The target is an AAA-ATPase-like domain-containing protein from Bacteroidales, possibly just one domain of it.

Target sequence: MDCIVETPDYIYIFEFKLDGTADEALRQIEEKGYARPYESDERTLYKIGVSFSSQTGTIDGWKMQG

Starting nanobody, numbered sequentially along the chain: QVQLVESGGGLVQTGGSLRLSCAASGRTSSILAMGWFRQAPGKEREFVSSILVPIGLTFYANSVKGRFTISRDNAKNTVYLQMNSLKAEDTAVYYCAAIELSPDVDSSEESYNYWGQGTQVTVSS

The predicted pose of the binder on its target:
């Protein structure tokens, strides 16, 4: 599941994984082509994979790929 | 170009509460995440809590989950740590830290490139 946040200067694409990894979430952003609608946009686009643990979380919860 | 100033530390009895504040100044528009770390004497610094600013998502170490709450006042660029049900093992210097927006950062401690000077929290029995 993705969430896109647009600001005047940046575009953020977030992908969330329950009991997965931030790397898995980042791969899904690439595989699903969530950035494709913005390929001609001149703002800097950041991709962030977020993982949640159903077993009360760890501090390695997100990773950015620019 | 970001300065972080902690406040709110002090001496409190077990079971008590404290609220820490971290005011950010300077180039605050580039802050991606803010968080709290702590270091007890003779121990390595450890993660406590963080907030991922663009979406307000919060993270907690297992040892504080359910007792501590992180929040952010966007208008003041200030992050708070509400610490409830304090225990002796919470005694530490608490550091505010921030991650500046840049490629290839993550939620790990190594990505935090701005740090406050720390505020002492002492929990006595």
């Amino acid at each position: 599941m993705d969430c896109i946040v647009e600001t005047p200067d940046y575009i953020y694409i977030f992908e969330f994984k329950l009991d997965g990894t931030a790397d898995e979430a980042l791969r899904q952003i690439e595989e699903k082509g969530y950035a494709r609608p913005y390929e001609s946009d001149e703002r800097t686009l950041y991709k962030i994979g977020v993982s949640f643990s159903s077993q009360t979380g760890t501090i390695d919860g997100w990773k950015m790929q620019g | 170009q970001v300065q972080l100033v902690e406040s709110g530390g002090g001496l409190v009895q077990t079971g008590g509460s404290l609220r820490l504040s971290c005011a950010a100044s300077g180039r605050t528009s580039s802050i991606l995440a803010m968080g709290w770390f702590r270091q007890a004497p003779g121990k390595e610094r450890e993660f406590v809590s963080s907030i991922l600013v663009p979406i307000g998502l919060t993270f907690y170490a297992n040892s504080v989950k359910g007792r501590f709450t992180i929040s952010r006042d966007n208008a003041k660029n200030t992050v708070y740590l509400q610490m409830n049900s304090l225990k002796a093992e919470d005694t530490a210097v608490y550091y505010c830290a921030a991650i500046e927006l840049s490629p290839d950062v993550d939620s790990s401690e190594e990505s935090y490139n701005y740090w406050g000077q720390g505020t002492q929290v002492t929990v006595s029995s």

Every structure and outcome here comes from computational prediction, and none has been measured.

## Mutant 1

The binder's L57 grazes target F16 and V50, and D104 grazes target M64, Q65 and G66. Binder S107 lies against target W62 and hydrogen-bonds to its backbone. What do L57M, D104S and S107H do together?

Prediction: Computed binding goes down sharply, so the starting design remains the incumbent, the best so far. The binder adopts a different pose, with M57 against target F52, H107 against target K63 and M64, and S104 making no lasting contact. Losing the bonds to W62 may matter, but no substitution is isolated.

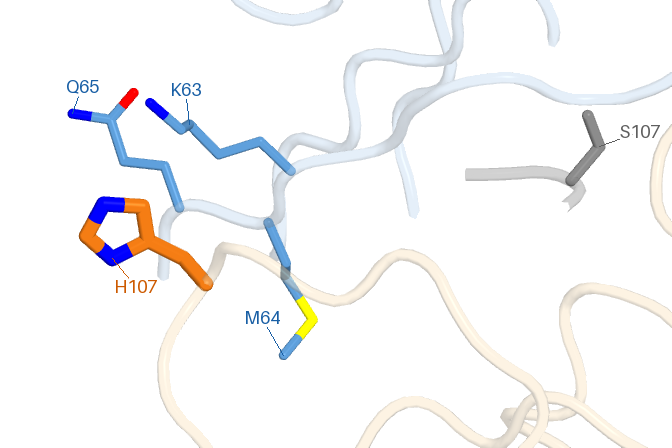
S107H near target K63, M64 and Q65, with the old binder overlaid on the new pose (old side chain gray, new orange, target blue). The close-ups each come from a single predicted structure, whose polar contacts are dashed; only those that persist from model to model count as bonds in the text.

## Mutant 2

In CDR2, binder F59 rests against target G61 and W62. How does F59Y fare?

Prediction: Predicted affinity is higher, and this mutant becomes the incumbent. Y59 contacts target I59 and W62 and forms a hydrogen bond to W62. The added hydroxyl probably supplies a polar anchor while the ring preserves aromatic packing.

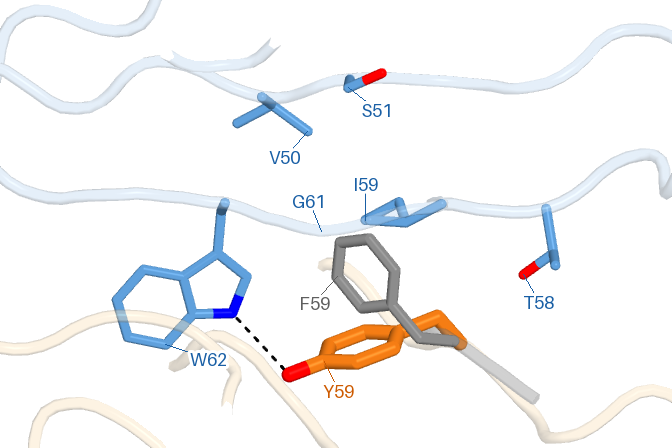
F59Y with target I59, G61 and W62.

## Mutant 3

Binder P103, in CDR3, only brushes target M64 and G66. Does P103K matter?

Prediction: Computed binding is about the same, and the incumbent stays. K103 merely skims target Y46, M64, Q65 and G66, which suggests a tolerant position at the rim of the interface.

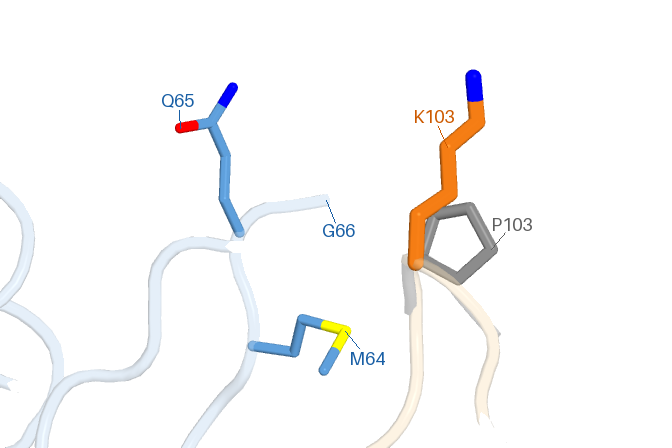
P103K beside target M64, Q65 and G66.

## Mutant 4

Binder L101 nestles among target Y10, Y12, Y46 and M64, while S102 and D104 just reach M64. What follows from L101F, S102G and D104F?

Prediction: The combination is predicted to weaken binding and is dropped. F101 keeps target Y10 and Y46 but loses Y12 and M64. G102 stays marginal, and F104 meets target G66. A rigid ring may fit poorly at 101, though the other substitutions could share the blame.

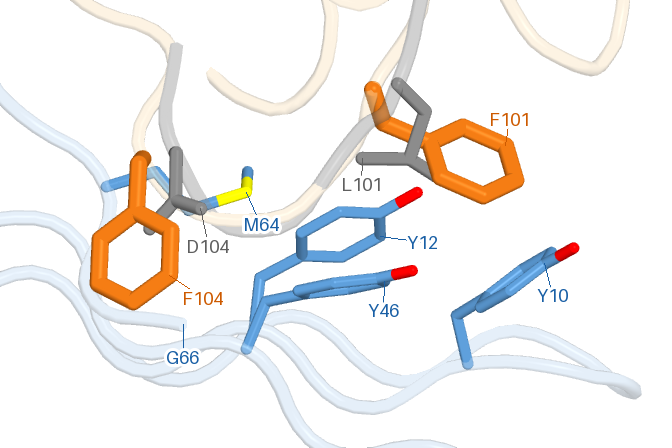
L101F and D104F with target Y10, Y12, Y46, M64 and G66.

## Mutant 5

In CDR1, binder A33 makes only glancing contact with target W62. What is the effect of A33Y?

Prediction: Predicted affinity is much lower, so alanine stays. Y33 reaches target W62, but binder Y59 loses its hydrogen bond to that residue and binder S107 loses contact with target G61. The large ring probably crowds an already occupied site.

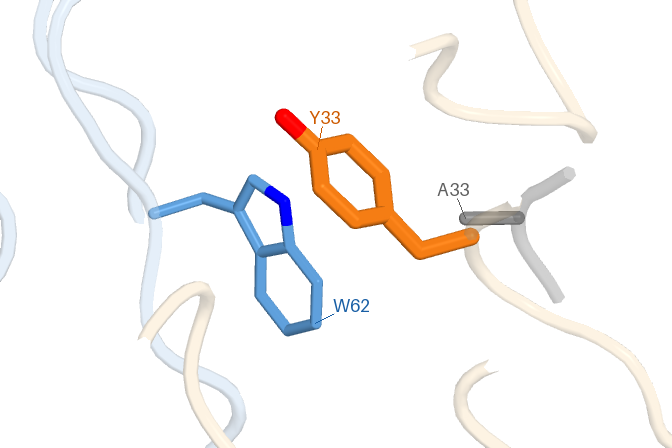
A33Y next to target W62.

## Mutant 6

Binder L101 still touches target Y10, Y12, Y46 and M64. How does L101W alone compare?

Prediction: It is predicted to diminish binding greatly, and the incumbent holds. W101 retains target Y12 and M64 but gives up Y10 and Y46. Like phenylalanine, tryptophan covers only part of the patch, suggesting that large aromatics do not fit here.

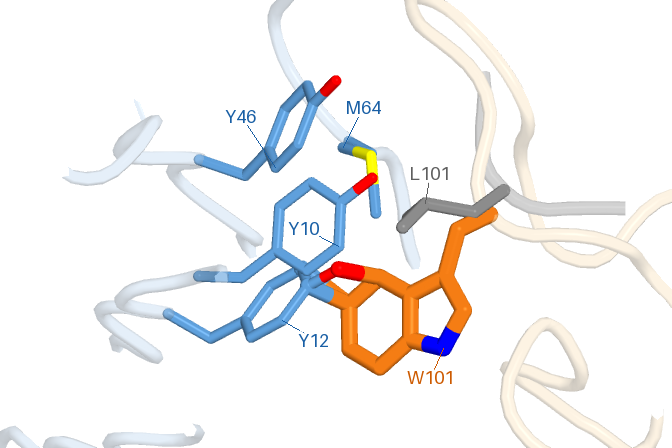
L101W among target Y10, Y12, Y46 and M64.

## Mutant 7

Binder D106, in CDR3, lies against target K63. What happens with D106I?

Prediction: Computed binding falls steeply, and the substitution is discarded. The mutant cannot be placed reliably on the target, so its contacts are unknown. Aspartate's negative charge may complement the lysine or help shape the loop.

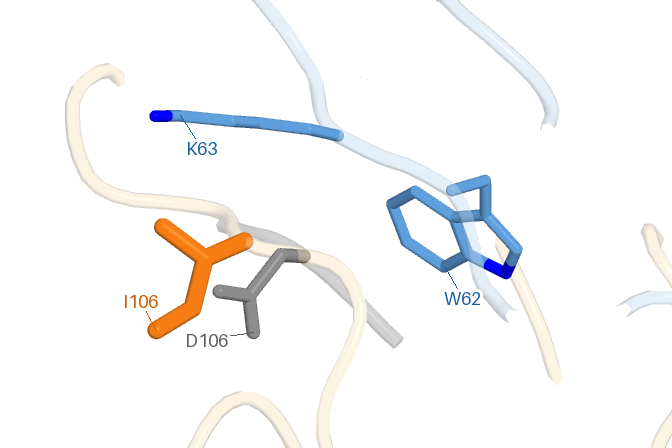
D106I near target W62 and K63, with the mutant overlaid on the earlier pose.

## Mutant 8

Binder A33 grazes target W62, and Y59 contacts target I59 and W62, hydrogen-bonding to the latter. Binder V105 touches target W62 and M64 and shares a backbone hydrogen bond with M64. What comes of A33E, Y59V and V105L?

Prediction: Together they are predicted to weaken binding substantially, and none is kept. E33 touches and hydrogen-bonds to target W62, while L105 preserves valine's contacts. V59 retains only target I59, and binder framework residue K65 loses its bond to the backbone of target T56. Removing the tyrosine and crowding position 33 are both plausible causes.

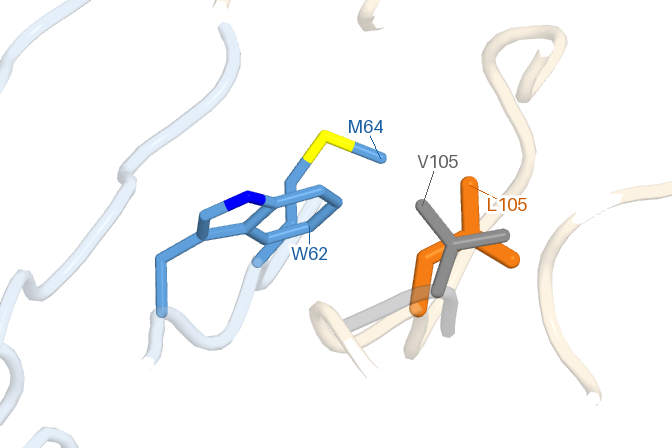
V105L against target W62 and M64.

## Mutant 9

In CDR2, binder L52 sits against target F14 and W62. What does L52F do?

Prediction: Predicted affinity is lower, and leucine stays. F52 keeps both partners and adds target I48, but binder P54 loses target F14. The ring may gain its contact at a neighbor's expense.

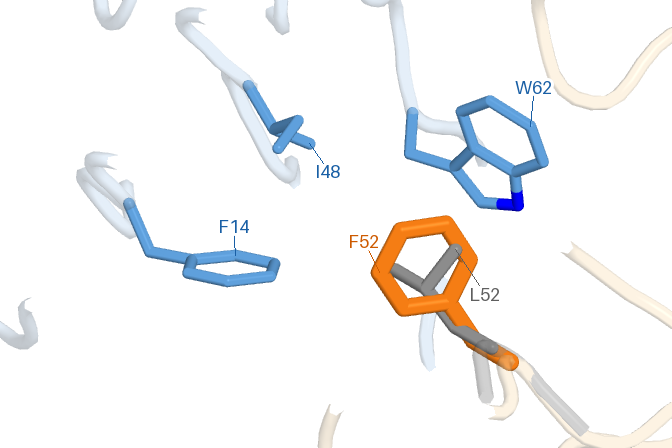
L52F with target F14, I48 and W62.

## Mutant 10

Binder P54, also in CDR2, rests on target Y12 and F14. How does P54D fare?

Prediction: Computed binding goes down, leaving the incumbent in place. D54 touches and hydrogen-bonds to target Y12, and binder I55 gains target V5, but both D54 and binder L52 lose target F14. This aromatic surface probably suits a nonpolar ring better than a charge.

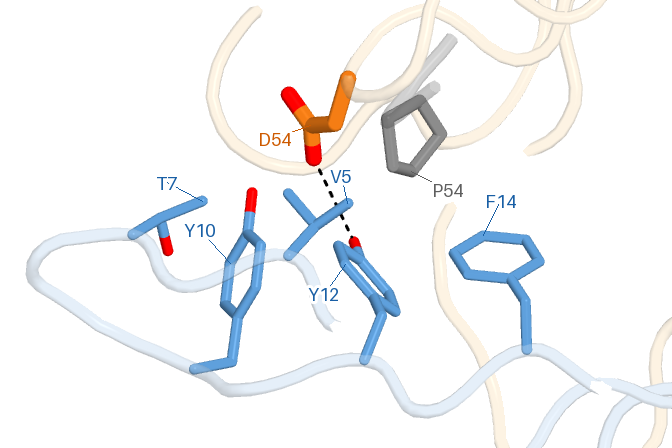
P54D near target V5, Y12 and F14.

## Mutant 11

Binder S107 touches target G61 and W62, bonding to the W62 backbone through both its own backbone and its hydroxyl. What is expected of S107V?

Prediction: It is predicted to diminish binding severely and is not carried forward. No dependable pose emerges. Valine lacks the hydroxyl, but without contacts to inspect, the cause remains open.

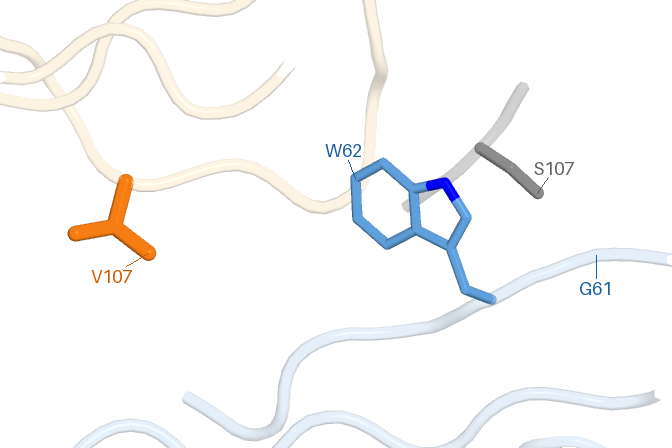
S107V by target G61 and W62, with the mutant overlaid on the earlier pose.

## Mutant 12

Binder S29 has no lasting target contact, L32 touches target W62 and M64, and P103 brushes target M64 and G66. What do S29F, L32I and P103K achieve?

Prediction: Predicted affinity is essentially unchanged, so the incumbent stays. F29 remains off the interface and K103 at its rim. I32 keeps target M64 and exchanges W62 for Y12, perhaps an even trade between side chains of equal size.

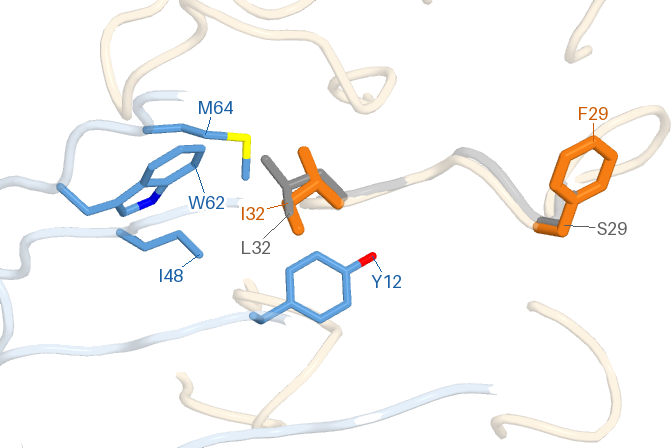
L32I and S29F, with target Y12, I48, W62 and M64.

## Mutant 13

In CDR1, binder L32 again starts against target W62 and M64. What about L32F?

Prediction: This substitution is predicted to strengthen binding, giving a new incumbent. F32 keeps both partners and extends to target Y12, F14 and I48, although binder L52 loses F14. The ring appears to fill a hydrophobic space across the target's strands that leucine and isoleucine only partly occupy.

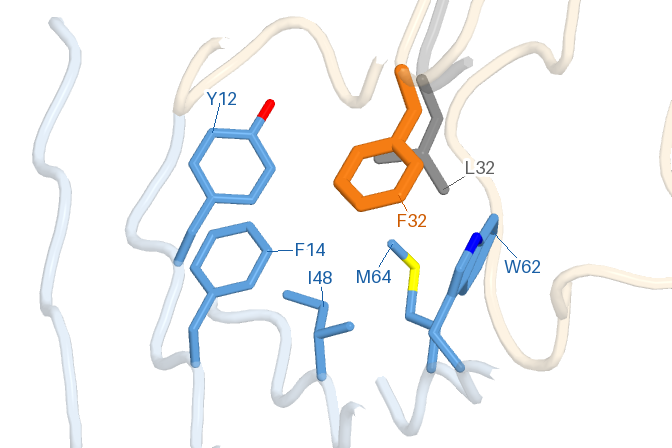
L32F among target Y12, F14, I48, W62 and M64.

## Mutant 14

Binder L101 contacts target Y10, Y12, Y46 and M64, and P103 now skims target Y46. Binder S107 touches target G61 and W62 and bonds to the W62 backbone. What results from L101P, P103K and S107I?

Prediction: The set is predicted to boost binding, and all three enter the incumbent. P101 keeps target Y46 and M64, K103 has no lasting contact, and binder P54 gains target V5. I107 loses the hydroxyl bond but retains the packing and the backbone bond. Proline might favorably stiffen CDR3, but the contacts do not explain the gain, and no substitution can be credited alone.

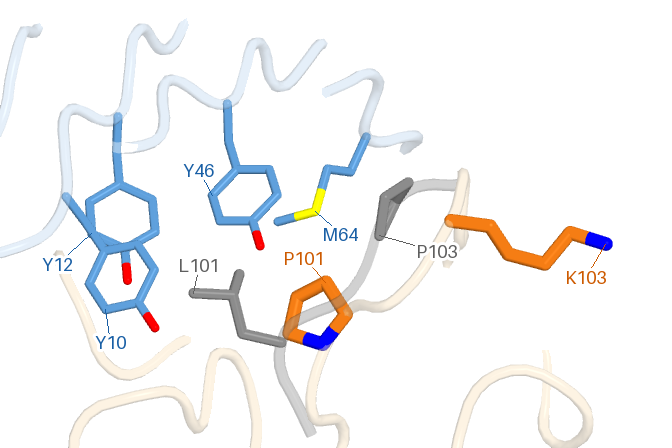
L101P and P103K, with target Y10, Y12, Y46 and M64.

## Mutant 15

Binder I107 lies against target G61 and W62, sharing a backbone hydrogen bond with W62. Does the reversion I107S change anything?

Prediction: Computed binding holds roughly level, and isoleucine stays. S107 keeps these contacts and restores the hydroxyl bond, so that bond seems dispensable here. The previous gain probably owes more to the changes at 101 and 103 than to isoleucine.

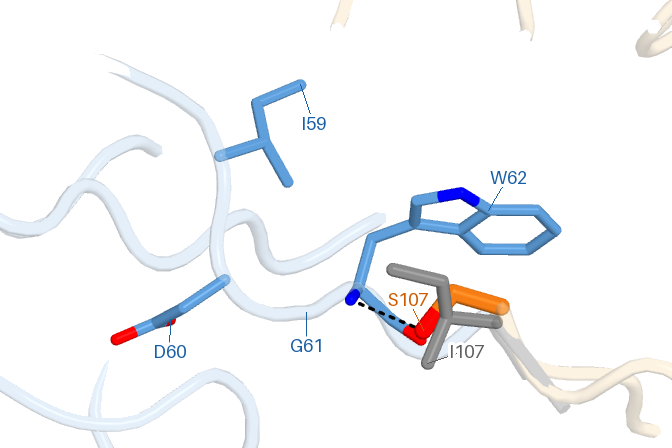
I107S alongside target I59, D60, G61 and W62.

## Mutant 16

Binder Y59 touches target I59 and hydrogen-bonds to target W62, while D104 grazes target M64, Q65 and G66. Binder I107 touches target G61 and pairs with the backbone of W62. How do Y59R, D104R and I107V fare?

Prediction: Predicted affinity is lower, and the incumbent stands. R59 bonds to the backbone of target D60, and R104 makes no lasting contact. V107 touches target W62 and M64, its backbone now pairing with M64. Binder S108 and E109 gain target K63 and W62, respectively, while binder P54, I55 and V105 lose target V5, F16 and W62. CDR3 seems to have slipped along the strand, though the responsible substitution is uncertain.

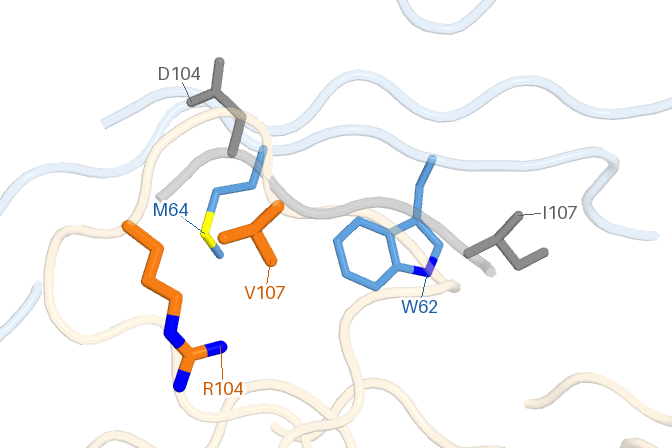
I107V and D104R near target W62 and M64, with the old binder overlaid on the new pose.

## Mutant 17

With F32 in place, binder L52 contacts only target W62. What does L52F do in this setting?

Prediction: Computed binding is little changed, and leucine is retained. F52 touches target F14, I59 and W62, but binder P54 loses target F14 and binder I55 loses target F16. Again, the ring seems to redistribute contacts without a net benefit.

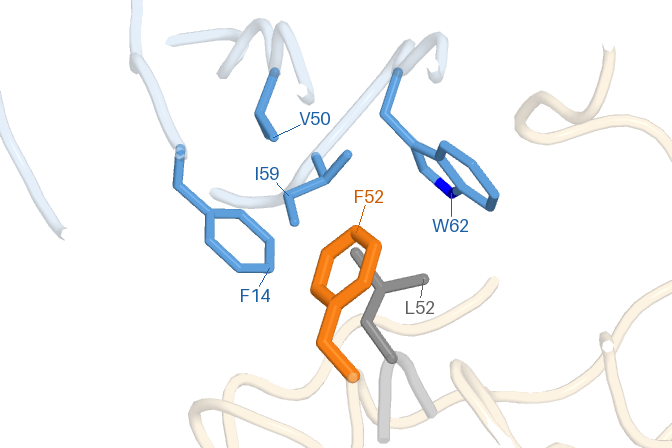
L52F with target F14, V50, I59 and W62.

## What the predictions favor

The best design is mutant 14, which carries L32F, F59Y, L101P, P103K and S107I. Its modelled interface is confident, and its predicted affinity is far higher than the starting design's.

Final sequence: QVQLVESGGGLVQTGGSLRLSCAASGRTSSIFAMGWFRQAPGKEREFVSSILVPIGLTYYANSVKGRFTISRDNAKNTVYLQMNSLKAEDTAVYYCAAIEPSKDVDISEESYNYWGQGTQVTVSS

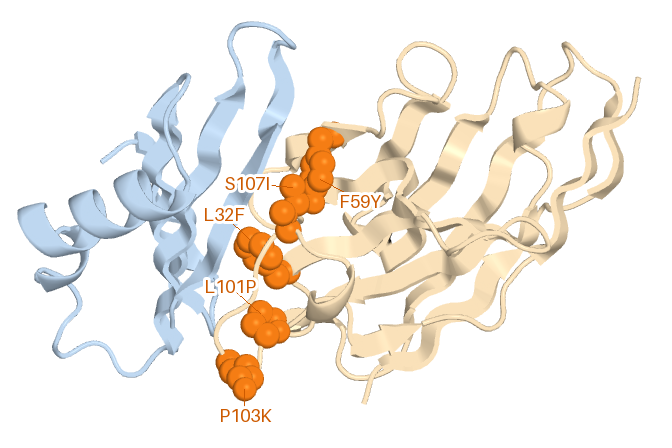
The final complex, with the target pale blue, the binder pale orange and side chains that differ from the start as orange spheres.

The predictions favor covering the target's hydrophobic strand surface around W62, F14, Y12 and M64. Phenylalanine at binder position 32 spans this surface, and tyrosine at 59 adds a hydrogen bond to target W62. Nonpolar binder residues L52, P54, I55, L57 and I99 complete the cover.

In the binder's CDR3, the favored arrangement pairs the backbones of V105 and residue 107 with target M64 and W62, keeping D106 beside target K63. Serine and isoleucine both serve at 107 in the final setting. Position 101 accommodates leucine or proline, and 103 tolerates proline or lysine.

The predictions argue against large aromatics at binder position 101, enlarging A33, aspartate at 54 and isoleucine at 106, while phenylalanine at 52 offers no gain. Every mutant with valine or histidine at 107, or with Y59 replaced, also has lower predicted affinity, though most carry other substitutions too. A new contact appears to help only when the binder's hold on W62 and the nearby aromatics survives.